Student: The target is ribonuclease VapC, from the Terrabacteria group: MVVDTSALVAILKAEAEAAALLHCLGESRNSTIAMPTLLEVQMVMVSQVGDAGLVDLELLLSRAEIRPLAFDANHLRWALHGWHYYGKGRHRAGLNFGDCFSYGLAMALDRPLLFKGDDFSQTDVKVAVF

The starting nanobody, numbered sequentially along its chain, is: QVQLVESGGGLVQAGGSLRLSCAASGFTDDLFYMHWYRQAPGKEREWVAAISGGLGGTHYADSVKGRFTISRDNAKNTVYLQMNSLKPEDTAVYYCNVIILRPGRQVDEYWGQGTQVTVSA

Backbone model:
Amino acid sequence: MVVDTSALVAILKAEAEAAALLHCLGESRNSTIAMPTLLEVQMVMVSQVGDAGLVDLELLLSRAEIRPLAFDANHLRWALHGWHYYGKGRHRAGLNFGDCFSYGLAMALDRPLLFKGDDFSQTDVKVAVF
Amino acid sequence: QVQLVESGGGLVQAGGSLRLSCAASGFTDDLFYMHWYRQAPGKEREWVAAISGGLGGTHYADSVKGRFTISRDNAKNTVYLQMNSLKPEDTAVYYCNVIILRPGRQVDEYWGQGTQVTVSA
């Protein structure tokens, strides 16, 4: 499955959904994250908890076997599609810049997206149940 | 073997305070998350608060924000729940929980046996 920023941040910050998200990641053999999405997670963690957040993020990626993927032209075509049909100011799903990378990768790979919140559920992306 | 032992429950009047403890043993991993849950009679178990083992970040259910504080003493491997301004609706069995992410996508979850908190009007 493809992993969004919202799922990783919820785990790293011990939010209410963290246990369910961890169980879901433990059951997935082929979890991936777009490199731009990984940068967003890194920026959020450094901003909120400092450089120690990067250590826990690296450990989470390693133990959950989440593979970072380079964002290519095919992923980009799907990211643009996500903005056109579901983007902020265009649709109530309101996908922002960062969301489009997660959406684009999930659609390009035809894989469920793991996320927290309501935005992606109002799109045509496959939803990872947790 | 992972074990969690809760203590500190009891009977208290509304407006009072209690401090719950969860003594943890049997793990040394630095990627773990500890939680407090509660279950009132006839109700489903409810998440109350969480603390990250590594970062020390905390989160609270809306119903307890500003009244409850979760903290951890690493030297004793013990998690606390300081409960202030207690209300009758806080009456429940309180459970400690740990979830551990181990190498190879192994996720383990453990529960304590619970401690009763009763808040009288």
């Amino acid at each position: 499955m493809v992993v969004d920023t919202s799922a990783l941040v919820a785990i790293l910050k011990a939010e209410a959904e963290a246990a369910a998200l961890l169980h879901c990641l433990g059951e997935s053999r082929n979890s991936t994250i777009a490199m731009p999405t990984l940068l967003e997670v890194q920026m959020v963690m450094v901003s909120q908890v400092g450089d120690a957040g990067l250590v826990d993020l690296e450990l989470l990626l390693s133990r959950a076997e989440i593979r970072p993927l380079a964002f290519d032209a095919n992923h980009l075509r799907w990211a643009l599609h996500g903005w056109h049909y579901y983007g902020k100011g265009r649709h109530r799903a309101g996908l922002n810049f960062g969301d489009c990378f997660s959406y684009g990768l999930a659609m390009a790979l035809d894989r469920p997206l793991l996320f927290k919140g309501d935005d992606f559920s109002q799109t045509d992306v496959k939803v990872a149940v947790f | 073997q992972v074990q969690l032992v809760e203590s500190g429950g009891g009977l208290v009047q509304a407006g009072g305070s209690l401090r719950l403890s969860c003594a943890a043993s049997g793990f040394t991993d630095d990627l773990f998350y500890m939680h407090w849950y509660r279950q009132a009679p006839g109700k489903e178990r409810e998440w109350v608060a969480a603390i990250s083992g590594g970062l020390g970040g905390t989160h609270y259910a809306d119903s307890v924000k500003g009244r409850f504080t979760i903290s951890r003493d690493n030297a004793k491997n013990t998690v606390y729940l300081q409960m202030n301004s207690l209300k009758p609706e806080d009456t429940a069995v309180y459970y400690c929980n740990v979830i551990i992410l181990r190498p190879g996508r192994q996720v383990d979850e453990y529960w304590g046996q619970g401690t009763q908190v009763t808040v009288s009007a």

Tutor: All the structures and outcomes here are computed predictions, not measurements.

Student: What does Y33M+I99F do? The binder's Y33, in CDR1, rests against the target's I11, L12, A14 and L22, and I99, in CDR3, against target A19, L22 and H23.

Tutor: Predicted binding is much weaker. M33 reaches target A18 but leaves I11 and L12, F99 keeps only A19, and binder E109 loses its hydrogen bond to target H23. Both side chains probably fit this largely nonpolar patch less well, though either could be responsible. The starting design remains the current lead.

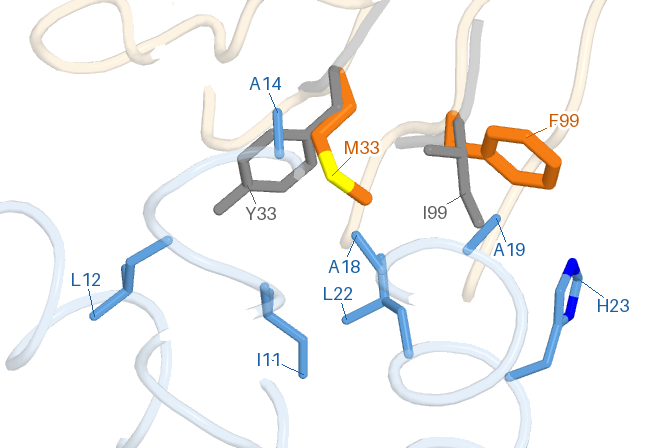
Y33M+I99F near target I11, L12, L22 and H23, with old side chains gray, new ones orange and target residues blue. The close-ups each come from a single predicted structure, whose polar contacts are dashed; the description keeps to bonds found in a majority of the models.

Student: And Y33R alone, replacing that same ring?

Tutor: The modelled interaction gets far weaker. R33 gains a salt bridge to target D56 and a hydrogen bond to the I11 backbone, but loses L22. These polar links apparently cannot make up for putting a charge where a ring covered hydrophobic surface.

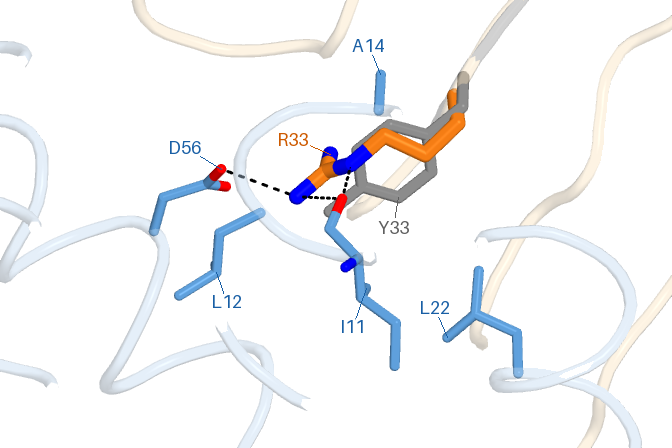
Y33R with target I11, L12, L22 and D56.

Student: What about L101N+R105K in CDR3? L101 lies against target L22, L60 and R63. R105 spans target G26, S28, R29, A64 and E65, with backbone hydrogen bonds and a salt bridge to E65.

Tutor: This design is far less likely to bind, by the model. It has no reliable placement, so its contacts cannot be read. Asparagine may be too polar to sit beside the target's leucines, but the two mutations cannot be separated here.

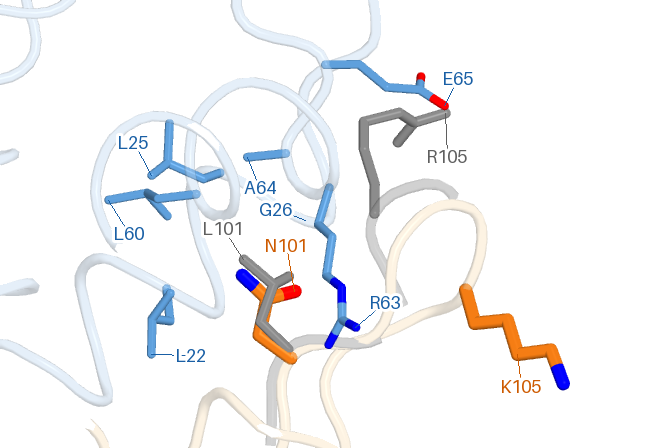
L101N+R105K overlaid on the current lead's pose, near target L22, L60, R63 and E65.

Student: How does Y33F fare, removing just the hydroxyl from the ring beside target I11 and L22?

Tutor: Predicted binding is essentially unchanged, so the current lead keeps Y33. F33 holds target I11 and L22 while letting go of L12 and A14. Set beside arginine, this suggests the ring matters more than the hydroxyl.

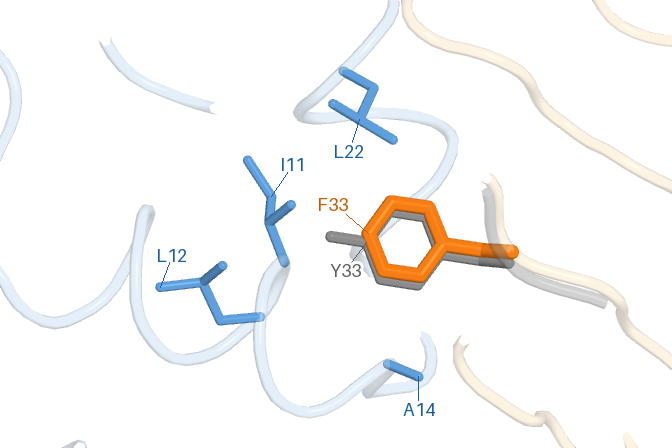
Y33F among target I11, L12, A14 and L22.

Student: CDR3's E109 hydrogen-bonds to target H23. What happens with E109L?

Tutor: It is predicted to weaken binding. L109 finds no lasting contact, and binder L101 slips off target L60. Leucine's side chain cannot hydrogen-bond, so the likely cost is a polar link lost with no packing in return.

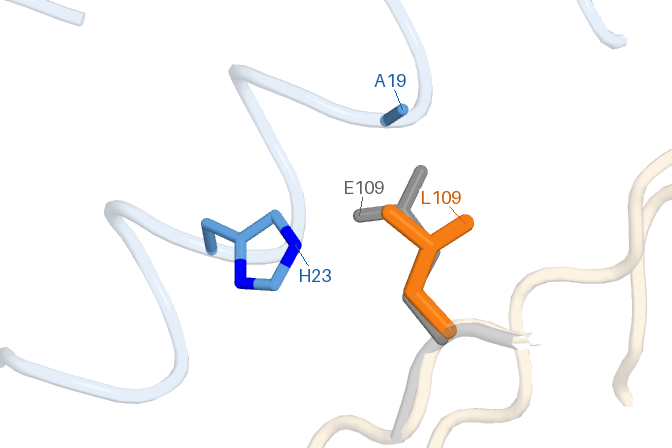
E109L beside target A19 and H23.

Student: And D29R+S52Y+G104Y? The old residues only graze the target: CDR1's D29 at R63, CDR2's S52 at L12, A14 and D56, and CDR3's G104 at R63 and E65.

Tutor: The modelled interaction gets weaker. Y52 settles against target L12 and D56, but R29 makes no stable contact and Y104 stays peripheral. Binder L31, L55 and V107 lose target L60, G53 and L22, respectively. The added bulk may nudge neighbors out of place.

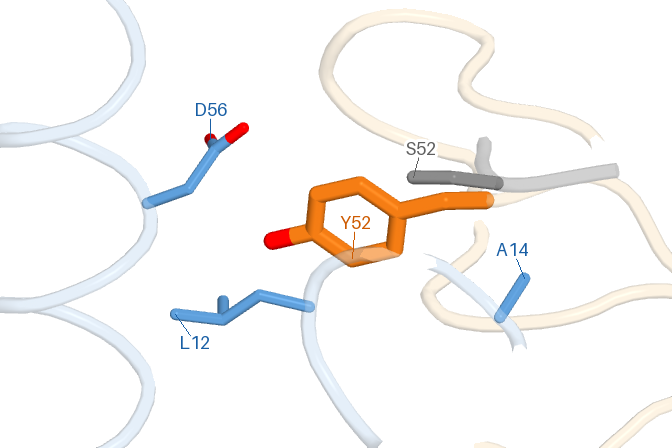
S52Y with target L12, A14 and D56.

Student: A50, in CDR2, sits against target A14. What does A50F give?

Tutor: Much weaker predicted binding. F50 still touches just A14, while the binder's framework W47 loses target A16, and its L55 loses target A52 and G53. There seems to be too little room for a ring, which probably props the surfaces apart.

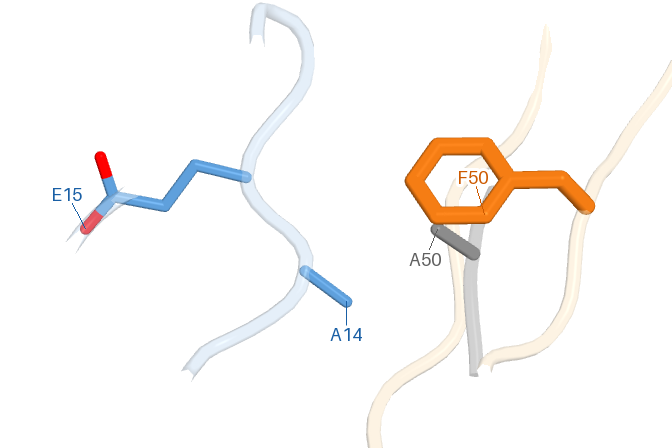
A50F next to target A14 and E15.

Student: What about L101Y+G104S? L101 contacts target L22, L60 and R63, while G104 skims R63 and E65.

Tutor: By the model, the design is much less likely to bind, and no dependable arrangement emerges. Tyrosine may be too large for the leucine's place, although losing glycine's flexibility could also contribute.

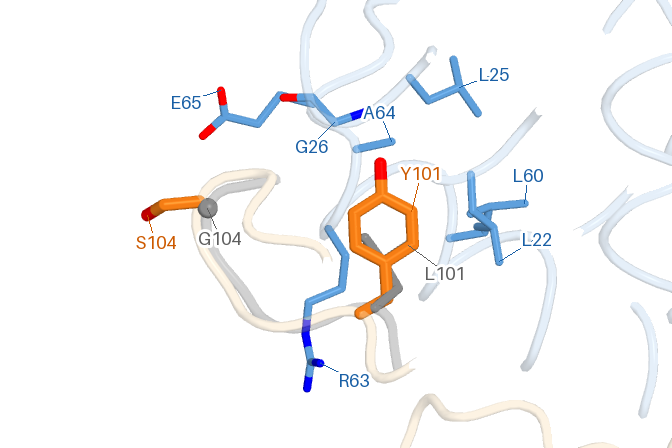
L101Y+G104S with target L22, L60, R63 and E65.

Student: CDR2's G57 hardly reaches target A14. How does G57A do?

Tutor: It is predicted to strengthen binding and becomes the current lead. A57 now rests on target K13, at the end of a helix. The methyl group probably fills a small gap, and alanine may also steady the binder's loop.

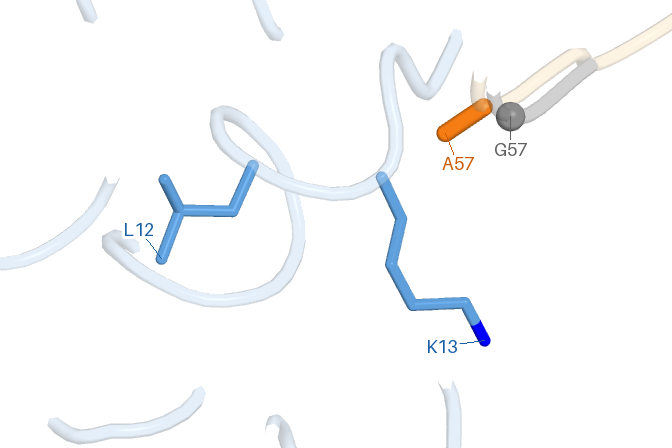
G57A beside target L12 and K13.

Student: What does L31Y+L55F+G104L add to that? CDR1's L31 lies on target L59 and L60, CDR2's L55 on target V49, A52, G53 and D56, and G104 remains marginal.

Tutor: Predicted binding stays about level, so these are not kept. Y31 adds target D56. F55 adds target L12 and M45, and its backbone hydrogen-bonds to D56, while L104 scarcely engages. The contacts do not explain why this wider coverage brings no gain.

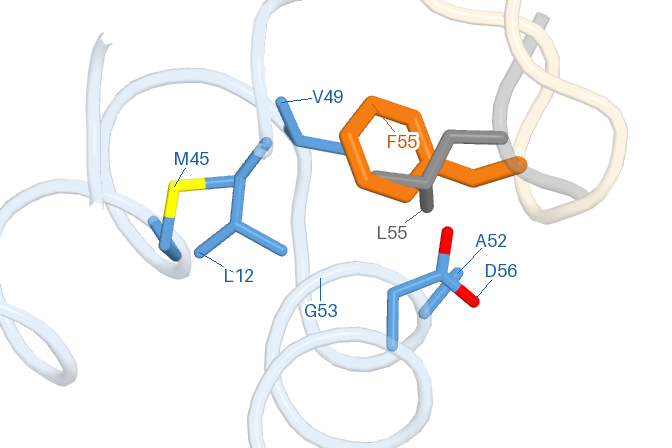
L55F among target L12, M45, V49, A52 and D56.

Student: And S52E+G104N+R105H? S52 brushes target A14, G104 brushes R63 and E65, and R105 stretches across the target's S28 and R29 and pairs with E65.

Tutor: The modelled interaction is far weaker. E52 puts a negative charge near target D56, and N104 makes little contact. H105 keeps backbone hydrogen bonds with target G26 and R63, but loses S28, R29 and the salt bridge. Repulsion and the missing charge pair are both plausible causes.

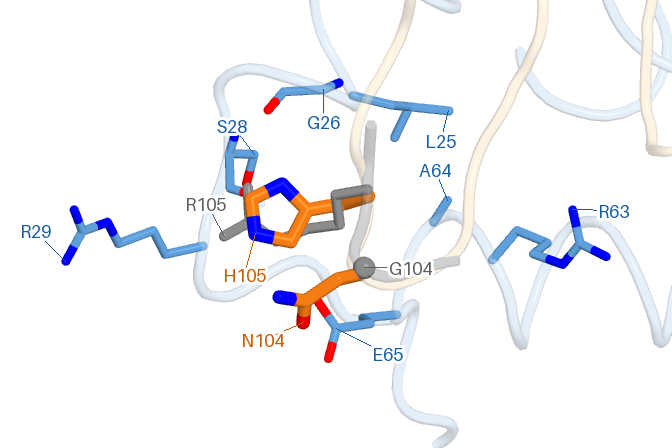
G104N+R105H near target G26, S28, R63 and E65.

Student: What happens with L31M+G104H? L31 covers target L59 and L60, and G104 sits loosely by R63 and E65.

Tutor: This design is more likely to bind, by the model, and takes over as the current lead. M31 keeps both target leucines and extends to R63. H104 hydrogen-bonds to target E65, which none of the earlier replacements there does, and binder L55 gains a backbone hydrogen bond to target D56. Methionine's reach and histidine's donor group could each help.

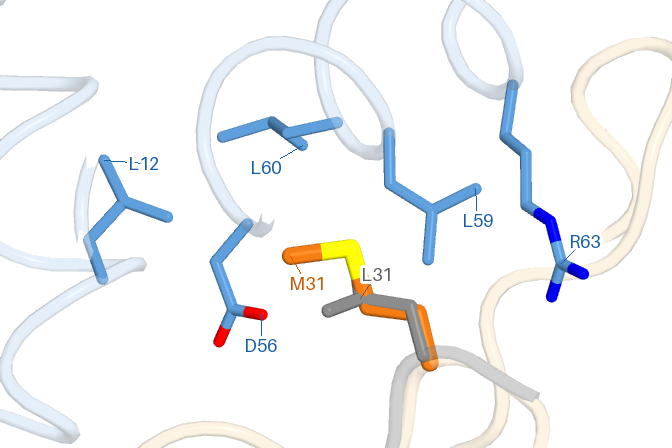
L31M with target L59, L60 and R63.

Student: How about Y33W+S52L+L55S? Y33 now touches target I11, A14 and L22 and hydrogen-bonds to the I11 backbone. S52 grazes target L12 and A14. L55 covers target V49, A52, G53 and D56, with that backbone bond.

Tutor: Predicted binding is stronger, making this the current lead. W33 preserves the tyrosine's contacts, and L52 packs against target L12 and D56. S55 gives up V49 and G53 but bonds to D56 through both side chain and backbone. The gain comes despite binder L101 leaving target L22 and binder R105 losing a hydrogen bond to target S28. Perhaps L52 supplies nonpolar cover while S55 satisfies the aspartate, but no mutation can be credited alone.

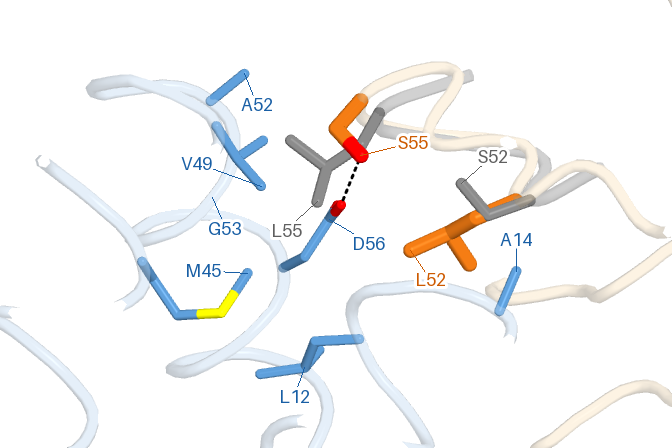
S52L+L55S near target L12, V49, A52 and D56.

Student: And G54V+R105K+V107I? CDR2's G54 just brushes target D56, R105 links target G26, R63 and E65, and CDR3's V107 rests on target L22 and H23.

Tutor: These are predicted to weaken binding. V54 meets target D56, I107 keeps valine's partners, and binder S55 loses target A52. K105 retains the E65 salt bridge, but loses R29 and shifts a hydrogen bond from the G26 backbone to that of S28. Valine may strain CDR2, or lysine may cover less surface. Since this complex holds together, L101N looks the likelier culprit in L101N+R105K.

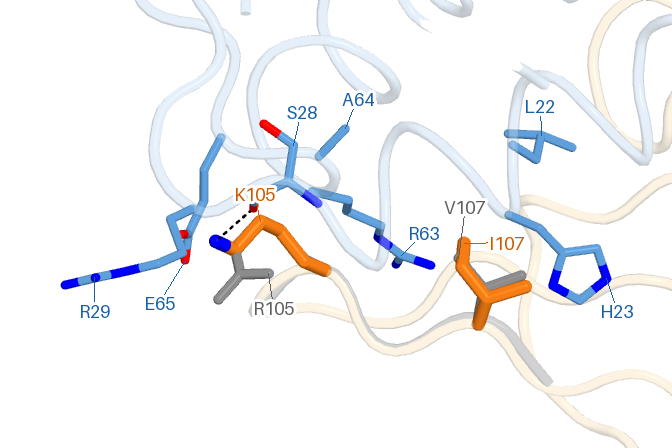
R105K+V107I with target L22, H23, S28 and E65.

Student: What does S55Y+L101Y+R105W do? S55 bonds to target D56, L101 lies on target L60 and R63, and R105 pairs with target E65.

Tutor: It is far less likely to bind, by the model, which finds no trustworthy placement. The large rings may crowd the interface, and they remove the serine's hydroxyl and the arginine's charge.

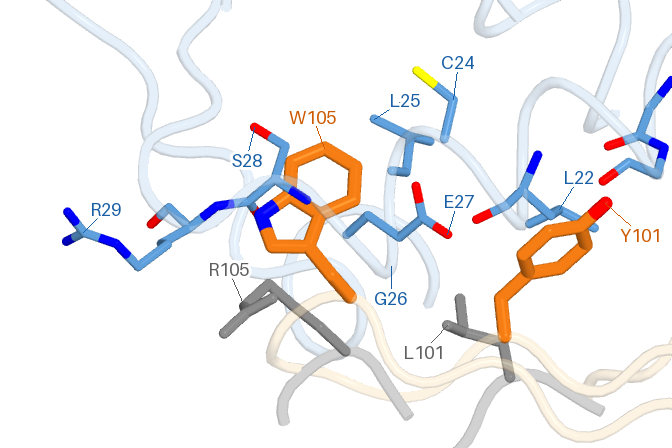
L101Y+R105W overlaid on the current lead's pose, near target L22, G26, S28 and R29.

Student: And I51Y+S55R+L101G? CDR2's I51 has only a glancing contact with target A14, S55 engages target A52 and D56, and L101 meets target L60 and R63.

Tutor: Predicted binding is much weaker, with no clear bound arrangement. Glycine removes the leucine's packing, and the bulkier residues may disturb CDR2. Every design replacing L101 loses its placement, though always alongside other mutations.

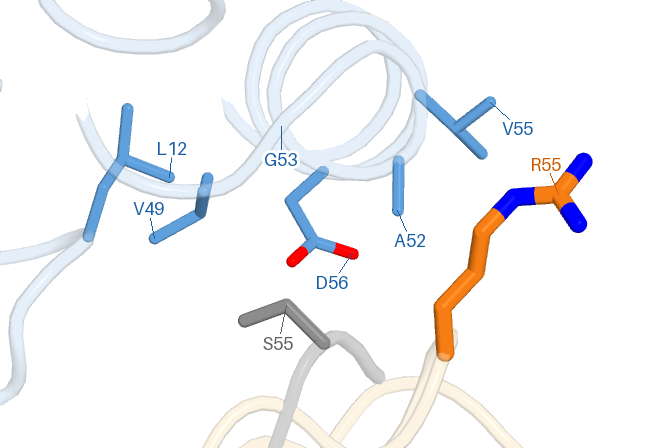
S55R with target V49, A52, G53 and D56.

Student: Which design comes out best overall?

Tutor: The one carrying L31M+Y33W+S52L+L55S+G57A+G104H. Its predicted binding is far stronger than the starting design's, and its interface is confidently modelled: QVQLVESGGGLVQAGGSLRLSCAASGFTDDMFWMHWYRQAPGKEREWVAAILGGSGATHYADSVKGRFTISRDNAKNTVYLQMNSLKPEDTAVYYCNVIILRPHRQVDEYWGQGTQVTVSA

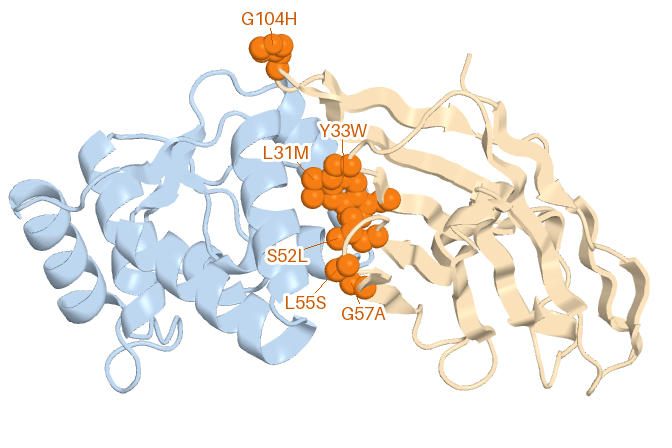
The final complex, with the target pale blue, the binder pale orange and the side chains that differ from the start as orange spheres.

Student: So what does this target want from a binder?

Tutor: The predictions favor nonpolar cover for its helices, with well-placed polar partners around it. That means an aromatic ring at binder position 33 against target I11 and L22, leucine at 101 against target L60 and R63, and hydrophobic side chains at 31, 52, 99 and 107. Alanine suits binder positions 50 and 57, beside target A14 and K13.

The favored polar pairs are binder S55 with target D56, binder H104 and R105 with target E65, and binder E109 with target H23. The unchanged binder D30 also forms a salt bridge with target R63 in the final model.

The predictions argue against arginine at binder position 33, a bulky ring at 50 and leucine at 109. Less certainly, because these come with other mutations, they disfavor an acid at 52 and replacing L101 or R105.